# Reshaping a minibinder against an Adineta phosphatase domain

The binder covers a largely hydrophobic surface on a dual specificity phosphatase catalytic domain-containing protein from Adineta. This surface spans several strands, a neighboring helix and the loops around them.

Target sequence: MGQGMSEVASGVYVTSALVARQSKVLDEFGITHVISIQAKPINPFAHREYLLIPAKDHVSQDLLQFAGQCNDFIHSARLNQGKVLIHW

Starting binder, 90 residues: MSEERRRRIREAYERARREVGGRRPEEDPGKAKRLFAKVLMGSIREMGIKTREEKLEVLEAIAELFPELARNPAVRFVFSILRELYARED

Here is the predicted structure of the unmutated complex.
């Protein structure tokens, strides 16, 4: 049931919050770093690195202020042979 | 980008809409996210796209053809991340 994991770039995946909550799915794909785009971020798993982006699904929400931080996070993960999951 | 590729992207979008179902993307924020992911990956897969440069072209074409998806702030944000990833050398 690993559906919904889309490898959009080498070692970088995009998926839904529901799939991202399934630790066994993340383990199966070897996910080491997670960017969580959600309204009330919770740190669900201690053995992975998390970047929490507080977001609402509202058309006026502007998240671009976090883009640089996300790019740095992804770059850091790749330098350490890690894989990044972006969930929304 | 060729007119043929644009046509195939539009077809991938219509398939994605049928799979997701329901209302328009601008009326359901969760739908816009699912549609964006499906049309992007569907287009890449169906057209056999392998290079970062071609993925960038597809990404930009999706924004041009389906601007309503970018009304979702999470879609805009992920779009900006992917644009940077596809533009980078490695």
């Amino acid at each position: 049931m690993g559906q919904g994991m889309s490898e959009v770039a080498s070692g970088v995946y995009v998926t839904s919050a529901l799939v991202a909550r399934q630790s066994k799915v993340l383990d199966e794909f070897g996910i080491t770093h997670v960017i969580s785009i959600q309204a009330k971020p919770i740190n669900p798993f201690a053995h992975r690195e998390y970047l929490l982006i507080p977001a609402k699904d509202h058309v006026s929400q502007d998240l671009l202020q976090f883009a640089g931080q996300c790019n740095d996070f992804i770059h850091s993960a790749r330098l350490n042979q890690g894989k990044v999951l972006i969930h929304w | 980008m060729s007119e043929e590729r644009r046509r195939r992207i539009r077809e991938a979008y219509e398939r994605a809409r049928r799979e997701v179902g329901g209302r328009r993307p601008e009326e359901d924020p969760g739908k816009a996210k699912r549609l964006f992911a499906k049309v992007l990956m569907g287009s890449i897969r169906e057209m056999g796209i392998k290079t970062r440069e071609e993925k960038l072209e597809v990404l930009e074409a999706i924004a041009e053809l389906f601007p309503e998806l970018a009304r979702n702030p999470a879609v805009r944000f992920v779009f900006s991340i992917l644009r940077e990833l596809y533009a980078r050398e490695d």

All structures and binding effects here are computed predictions, not measurements. Each candidate is compared with the template, the best design so far. Substitutions are always in the binder, and the residues they touch belong to the target. Binder helices 2 and 5 form the starting interface.

## 1. Glu14Ala/Val78Leu/Glu84Arg

Glu14 has no stable partner, Val78 touches target Trp88, and Glu84 lies against target Asn71. Predicted affinity is essentially unchanged, so the template stays. Leu78 reaches target Val8 and Val14 as well, Arg84 keeps Asn71, and Ala14 remains unengaged. Losses elsewhere, including the hydrogen bond from binder Arg76, may offset the gains.

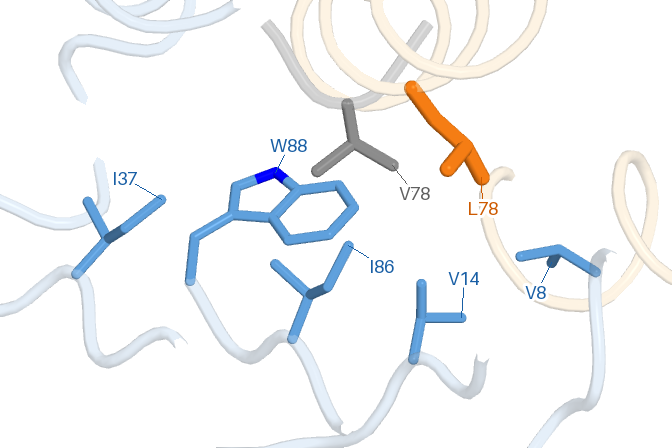
Val78Leu near target Val8, Val14 and Trp88, with the old side chain gray, the new one orange and target residues blue. Only one of the repeated predictions is pictured each time, with dashes for its possible hydrogen bonds; the text goes by what most predictions agree on, which may be fewer bonds.

## 2. Pro29Arg/Arg76Val/Phe77Arg

Pro29 touches target Asp57, and Arg76 hydrogen-bonds to the Gln61 backbone. Phe77 fills a pocket of target Ile37, Leu63, Phe66, Ala67 and Cys70. The candidate underperforms in silico. Arg29 finds no lasting partner, Val76 touches Leu63, and Arg77 leaves Ala67 and Cys70 while bonding to the backbone of Pro54 and Lys56. Placing a charge among hydrophobic residues is probably costly.

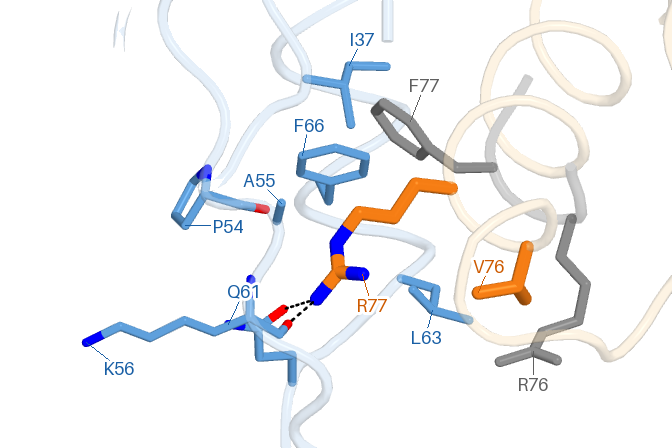
Phe77Arg and Arg76Val near target Ile37, Pro54, Lys56, Gln61 and Leu63.

## 3. Val75Leu/Ile81Phe

Val75 rests on target Trp88, and Ile81 on Cys70 and Ile86. Predicted affinity decreases. Phe81 adds target Ile74, but Leu75 loses its contact and neighboring binder residues slip from Trp88, Gln61 and Phe66. The extra bulk may disturb how helix 5 sits.

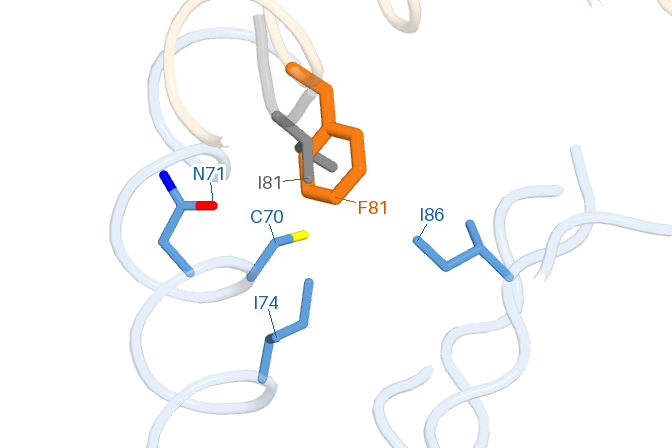
Ile81Phe near target Cys70, Ile74 and Ile86.

## 4. Lys33Leu/Ala74Glu

Lys33 forms a salt bridge with target Asp57 and both touches Trp88 and bonds to its backbone. Ala74 also touches Trp88. The pair is predicted to boost binding and becomes the template. Leu33 lies against target Val14 and Trp88, Glu74 keeps Trp88, and binder Arg45 gains a salt bridge with target Glu7. Covering the hydrophobic strand may be worth more than lysine's polar bonds, though neither substitution is tested alone.

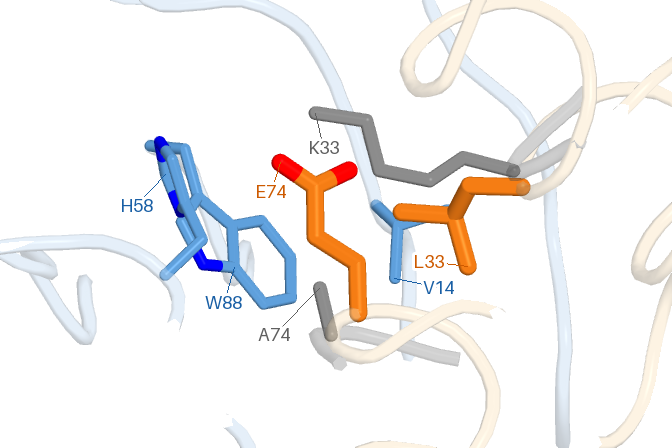
Lys33Leu and Ala74Glu near target Val14, His58 and Trp88, with the old binder overlaid on the new pose.

## 5. Leu33Glu/Pro73Val/Glu84Phe

Leu33 covers target Val14 and Trp88, Pro73 touches Ser60, and Glu84 hydrogen-bonds to Asn71. The candidate scores far below the template. Its placement is too uncertain to read contacts from. A charge facing Val14 and the loss of a hydrogen-bonding side chain are both plausible causes.

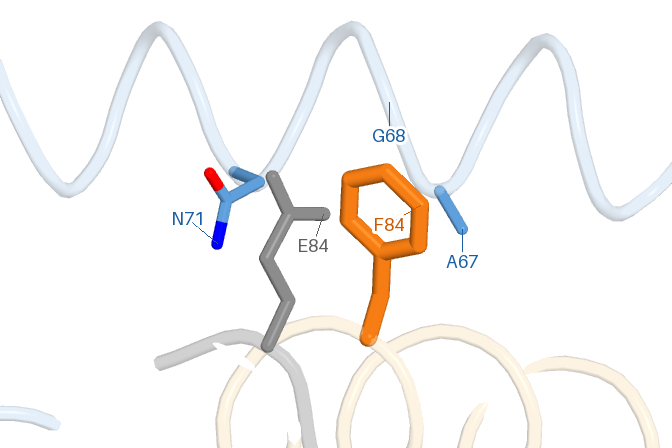
Glu84Phe near target Ala67, Gly68 and Asn71.

## 6. Phe77Lys/Glu89Met

Phe77 occupies the pocket around target Leu63, while Glu89 forms a salt bridge with target Arg78. Predicted affinity decreases sharply. The binder shifts, leaving Lys77 touching only Trp88 and Met89 against Cys70 and Asn71. As with arginine, the pocket seems to offer little to a charged side chain.

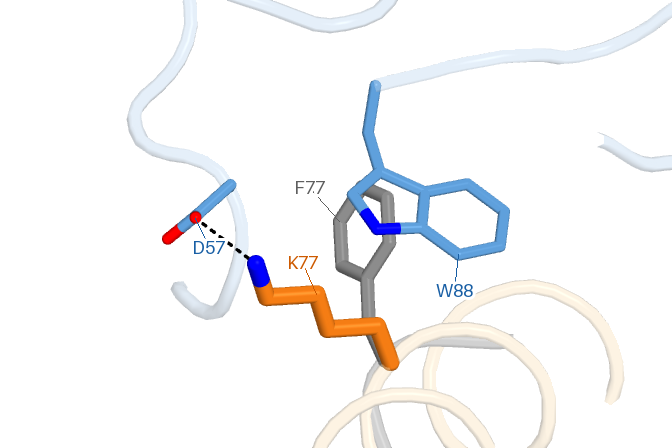
Phe77Lys near target Asp57 and Trp88, with the old binder overlaid on the new pose.

## 7. Arg34Met/Met41Asp/Phe77Leu

Arg34 grazes target Gln3 and Ser6, Met41 lies on Glu7 and Val8, and Phe77 sits in its pocket. This combination outperforms in silico and is carried forward. Met34 touches target Trp88, Asp41 bonds to the Glu7 backbone, and Leu77 holds Ile37, Leu63 and Ala67. Binder Ala37 and Leu40 now meet target Val14 and Val8, suggesting that helix 2 settles more closely onto the strands.

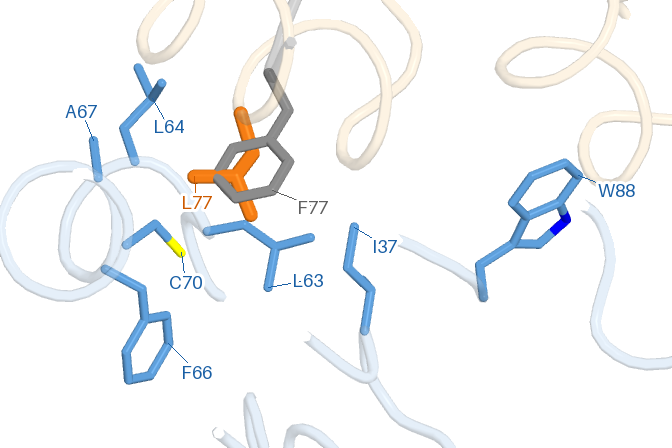
Phe77Leu near target Ile37, Leu63, Ala67 and Cys70.

## 8. Ala37Leu/Leu77Ile/Glu84Asp

Binder Ala37 touches target Val14, Leu77 sits in the Leu63 pocket, and Glu84 bonds to Asn71. The changes are predicted to diminish binding greatly. Leu37 adds Trp88, Ile77 trades Ala67 for Ala55, and Asp84 keeps the bond. Binder Leu33 and Leu40 lose their strand contacts, so the larger Leu37 may be propping helix 2 away.

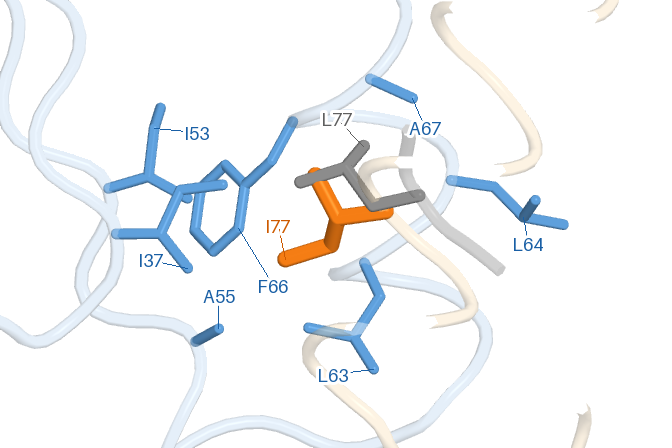
Leu77Ile near target Ile37, Ala55, Leu63 and Ala67.

## 9. Leu33Asp/Glu84Asp

Leu33 contacts target Val14 and Trp88, and Glu84 bonds to Asn71. In silico, the pair underperforms by a wide margin. Asp33 hydrogen-bonds to Trp88, but both it and binder Ala37 leave Val14, and Asp84 touches Asn71 without bonding. The new polar contact probably cannot repay the lost hydrophobic cover.

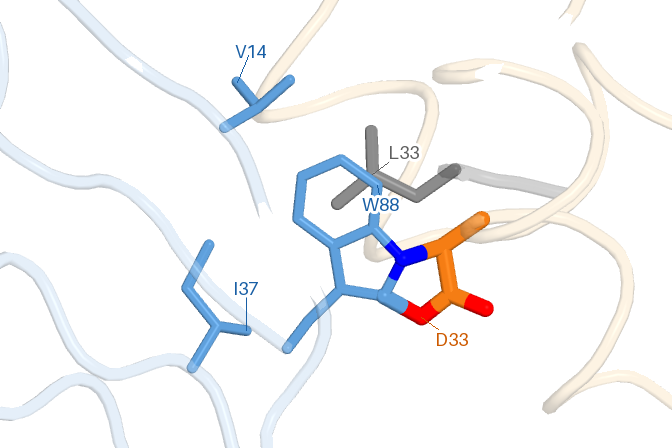
Leu33Asp near target Val14, Ile37 and Trp88.

## 10. Val78Ala/Leu82Gln/Leu85Met

Val78 brushes target Ile37 and Ile86, Leu82 rests on Val8, and Leu85 on Ile74. Predicted affinity decreases steeply, and no reliable binding arrangement emerges. Shrinking one hydrophobic side chain and making another polar may undermine this face of helix 5, but the individual effects are unresolved.

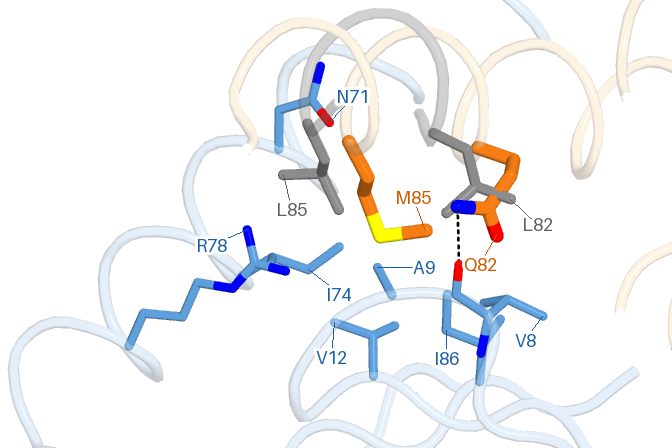
Leu85Met and Leu82Gln near target Val8, Val12 and Ile74.

## 11. Asp41Ile/Glu74Gln

Asp41 touches target Ser6 and bonds to the Glu7 backbone, while Glu74 only skims Ile37, Gln38 and Leu63. The candidate scores level with the template, which is retained. Ile41 gives up the bond but adds Val8, and Gln74 contacts Ile37, Leu63 and Trp88. Added packing may balance the lost hydrogen bond.

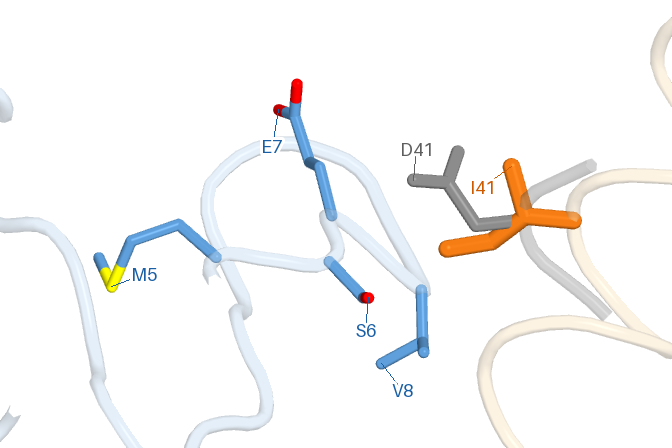
Asp41Ile near target Ser6, Glu7 and Val8.

## 12. Leu40Tyr/Pro73Glu

Leu40 lies on target Val8, and Pro73 on Leu63. The result scores far below the template. Both replacements keep their partners, and binder Leu77 loses target Ile37, which hardly explains so large a drop. Proline's rigidity may matter in ways contacts do not show.

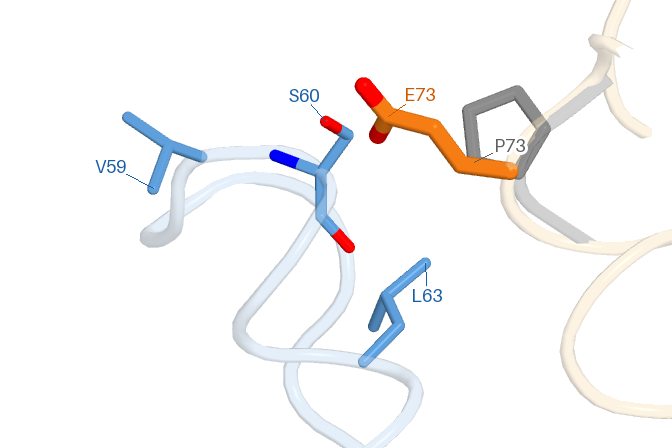
Pro73Glu near target Val59, Ser60 and Leu63.

## 13. Glu84Ser/Tyr86Phe

Glu84 bonds to target Asn71, while Tyr86 bonds to the Val8 backbone and touches Ala9. These substitutions are predicted to diminish binding. Ser84 scarcely reaches Asn71, and Phe86 keeps Ala9 but lacks a hydroxyl to bond with. Losing both hydrogen bonds is the likely cost.

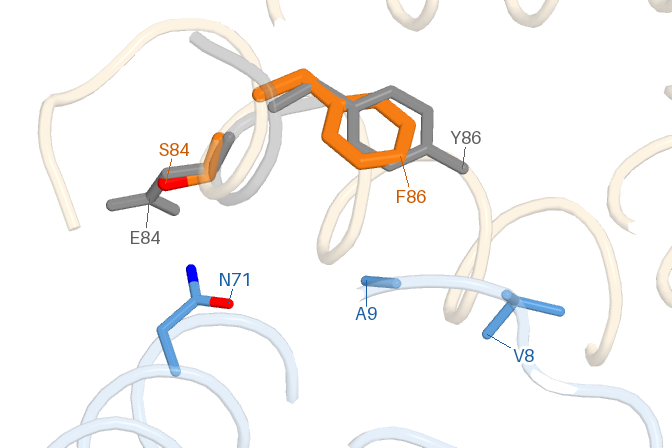
Tyr86Phe and Glu84Ser near target Val8, Ala9 and Asn71.

## 14. Glu74Gly/Arg88Gln

Glu74 lightly touches target Ile37, Gln38 and Leu63, and binder Arg88 has no persistent partner. Predicted affinity increases, making this the template. Gly74 only brushes Leu63 and Trp88, and Gln88 remains unengaged. Target Trp88 passes from binder Leu33 and Met34 to Pro29, while Met34 gains Thr15 and Pro73 gains Gln61. The substituted residues' own contacts do not explain the gain, which may come from this resettling.

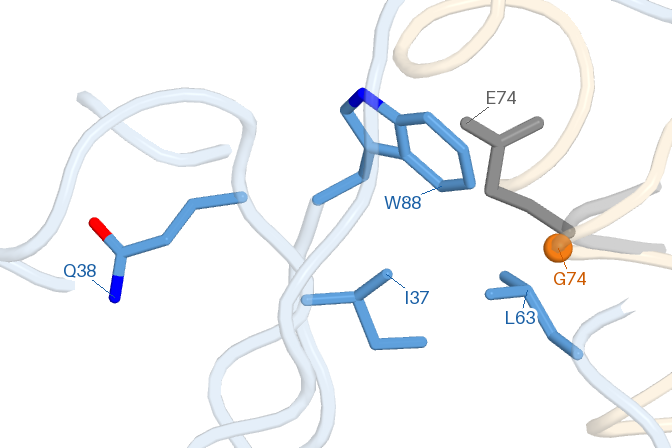
Glu74Gly near target Ile37, Gln38, Leu63 and Trp88.

## 15. Pro73Leu/Leu77Tyr

Pro73 contacts target Val59, Gln61 and Leu63, and Leu77 contacts Leu63, Ala67 and Cys70. The candidate underperforms in silico. Leu73 moves to Ala55 and Trp88. Tyr77 bonds to the Pro54 backbone and abandons Ala67 and Cys70, much as arginine does. A long, polar-tipped side chain seems to be drawn away from the target helix.

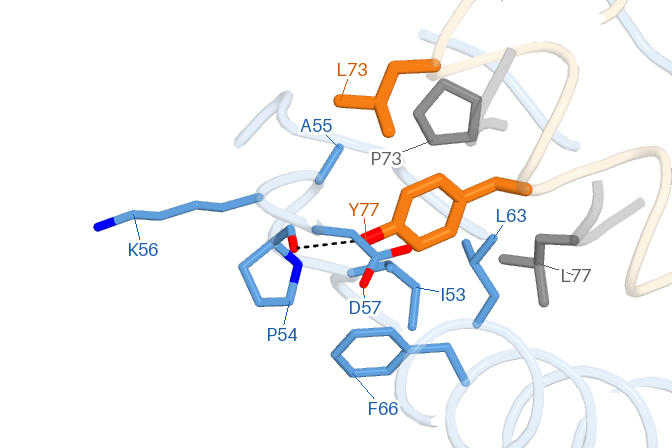
Leu77Tyr and Pro73Leu near target Pro54, Ala55, Leu63 and Phe66.

## 16. Leu33Phe/Arg71Asn/Leu85Phe

Leu33 touches target Val14, binder Arg71 grazes Val59, and Leu85 rests on Ile74. Predicted affinity decreases markedly. Phe33 adds target Ile86, His87 and Trp88, and Phe85 adds target Asn71 and Arg78. The binder's new Asn71 has no steady partner, and Asp41 loses its backbone bond. Despite touching more, the rings may be too bulky for a close fit.

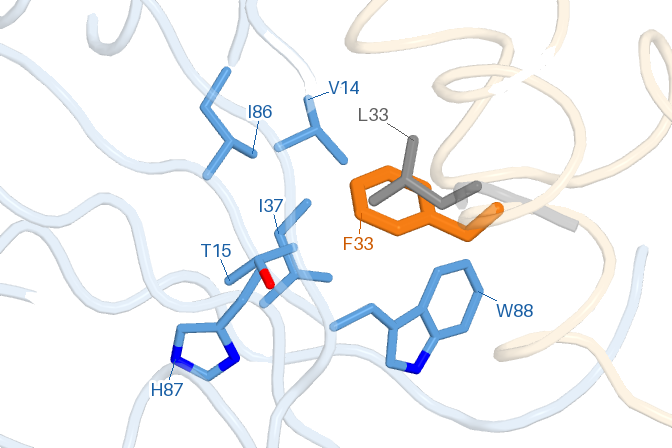
Leu33Phe near target Val14, Ile86, His87 and Trp88.

## 17. Leu33Lys/Leu77Phe

Leu33 sits on target Val14, and Leu77 against Leu63, Ala67 and Cys70. Restoring both starting residues is predicted to diminish binding severely. Lys33 touches Trp88 instead of Val14 and does not recover its salt bridge. Phe77 adds Ile37 and Phe66, but binder Pro29, Pro73 and Val78 each lose a contact. At least one of the two leucines appears important.

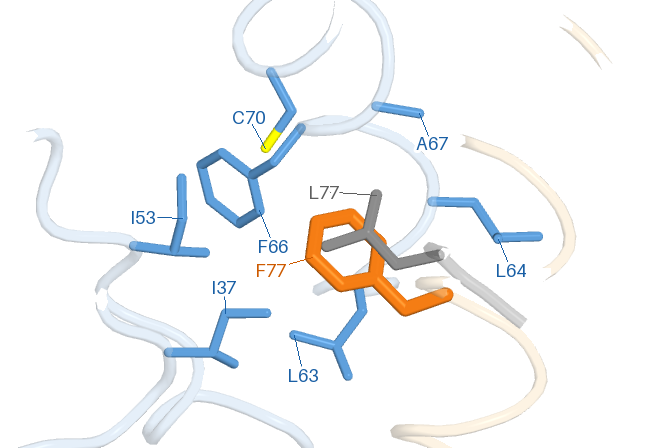
Leu77Phe near target Ile37, Leu63, Phe66, Ala67 and Cys70.

## What the target wants

Candidate 14 is the best design, scoring far above the start with a confidently modelled interface. Relative to the start, it carries Lys33Leu/Arg34Met/Met41Asp/Ala74Gly/Phe77Leu/Arg88Gln.

Final binder: MSEERRRRIREAYERARREVGGRRPEEDPGKALMLFAKVLDGSIREMGIKTREEKLEVLEAIAELFPELARNPGVRLVFSILRELYAQED

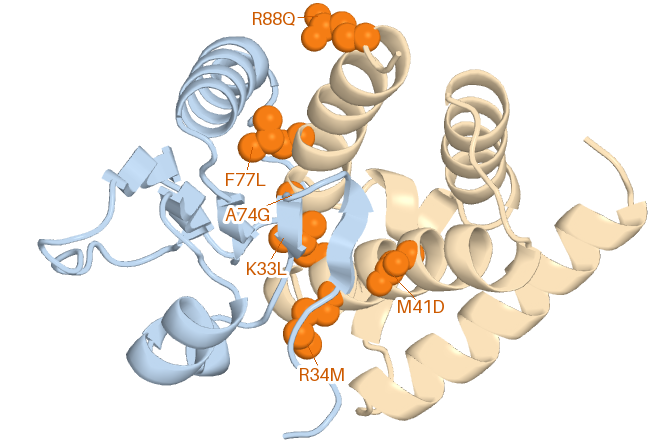
The final complex, with the target pale blue, the binder pale orange and side chains that differ from the start as orange spheres.

Because substitutions come in groups, preferences at single positions are inferences. On helix 2, the predictions favor binder Leu33 and a small Ala37 over target Val14, Met34 beside Thr15 and Ser16, and Leu40 on Val8. On helix 5, they favor leucine at position 77, against target Leu63, Ala67 and Cys70. Binder Pro73 and the aliphatic Val78, Ile81, Leu82 and Leu85 continue this hydrophobic face.

At the edge, they favor the Tyr86 hydroxyl for the target's Val8 backbone and a long polar side chain at position 84 for target Asn71. Position 41 appears to accept aspartate or isoleucine, and position 74 needs no side chain.

The predictions argue against charges at binder positions 33 and 77, aromatic bulk at 33, 40, 81 and 85, and replacing Pro73. They tend to favor a close fit of modest hydrophobic side chains over larger ones that simply touch more of the target.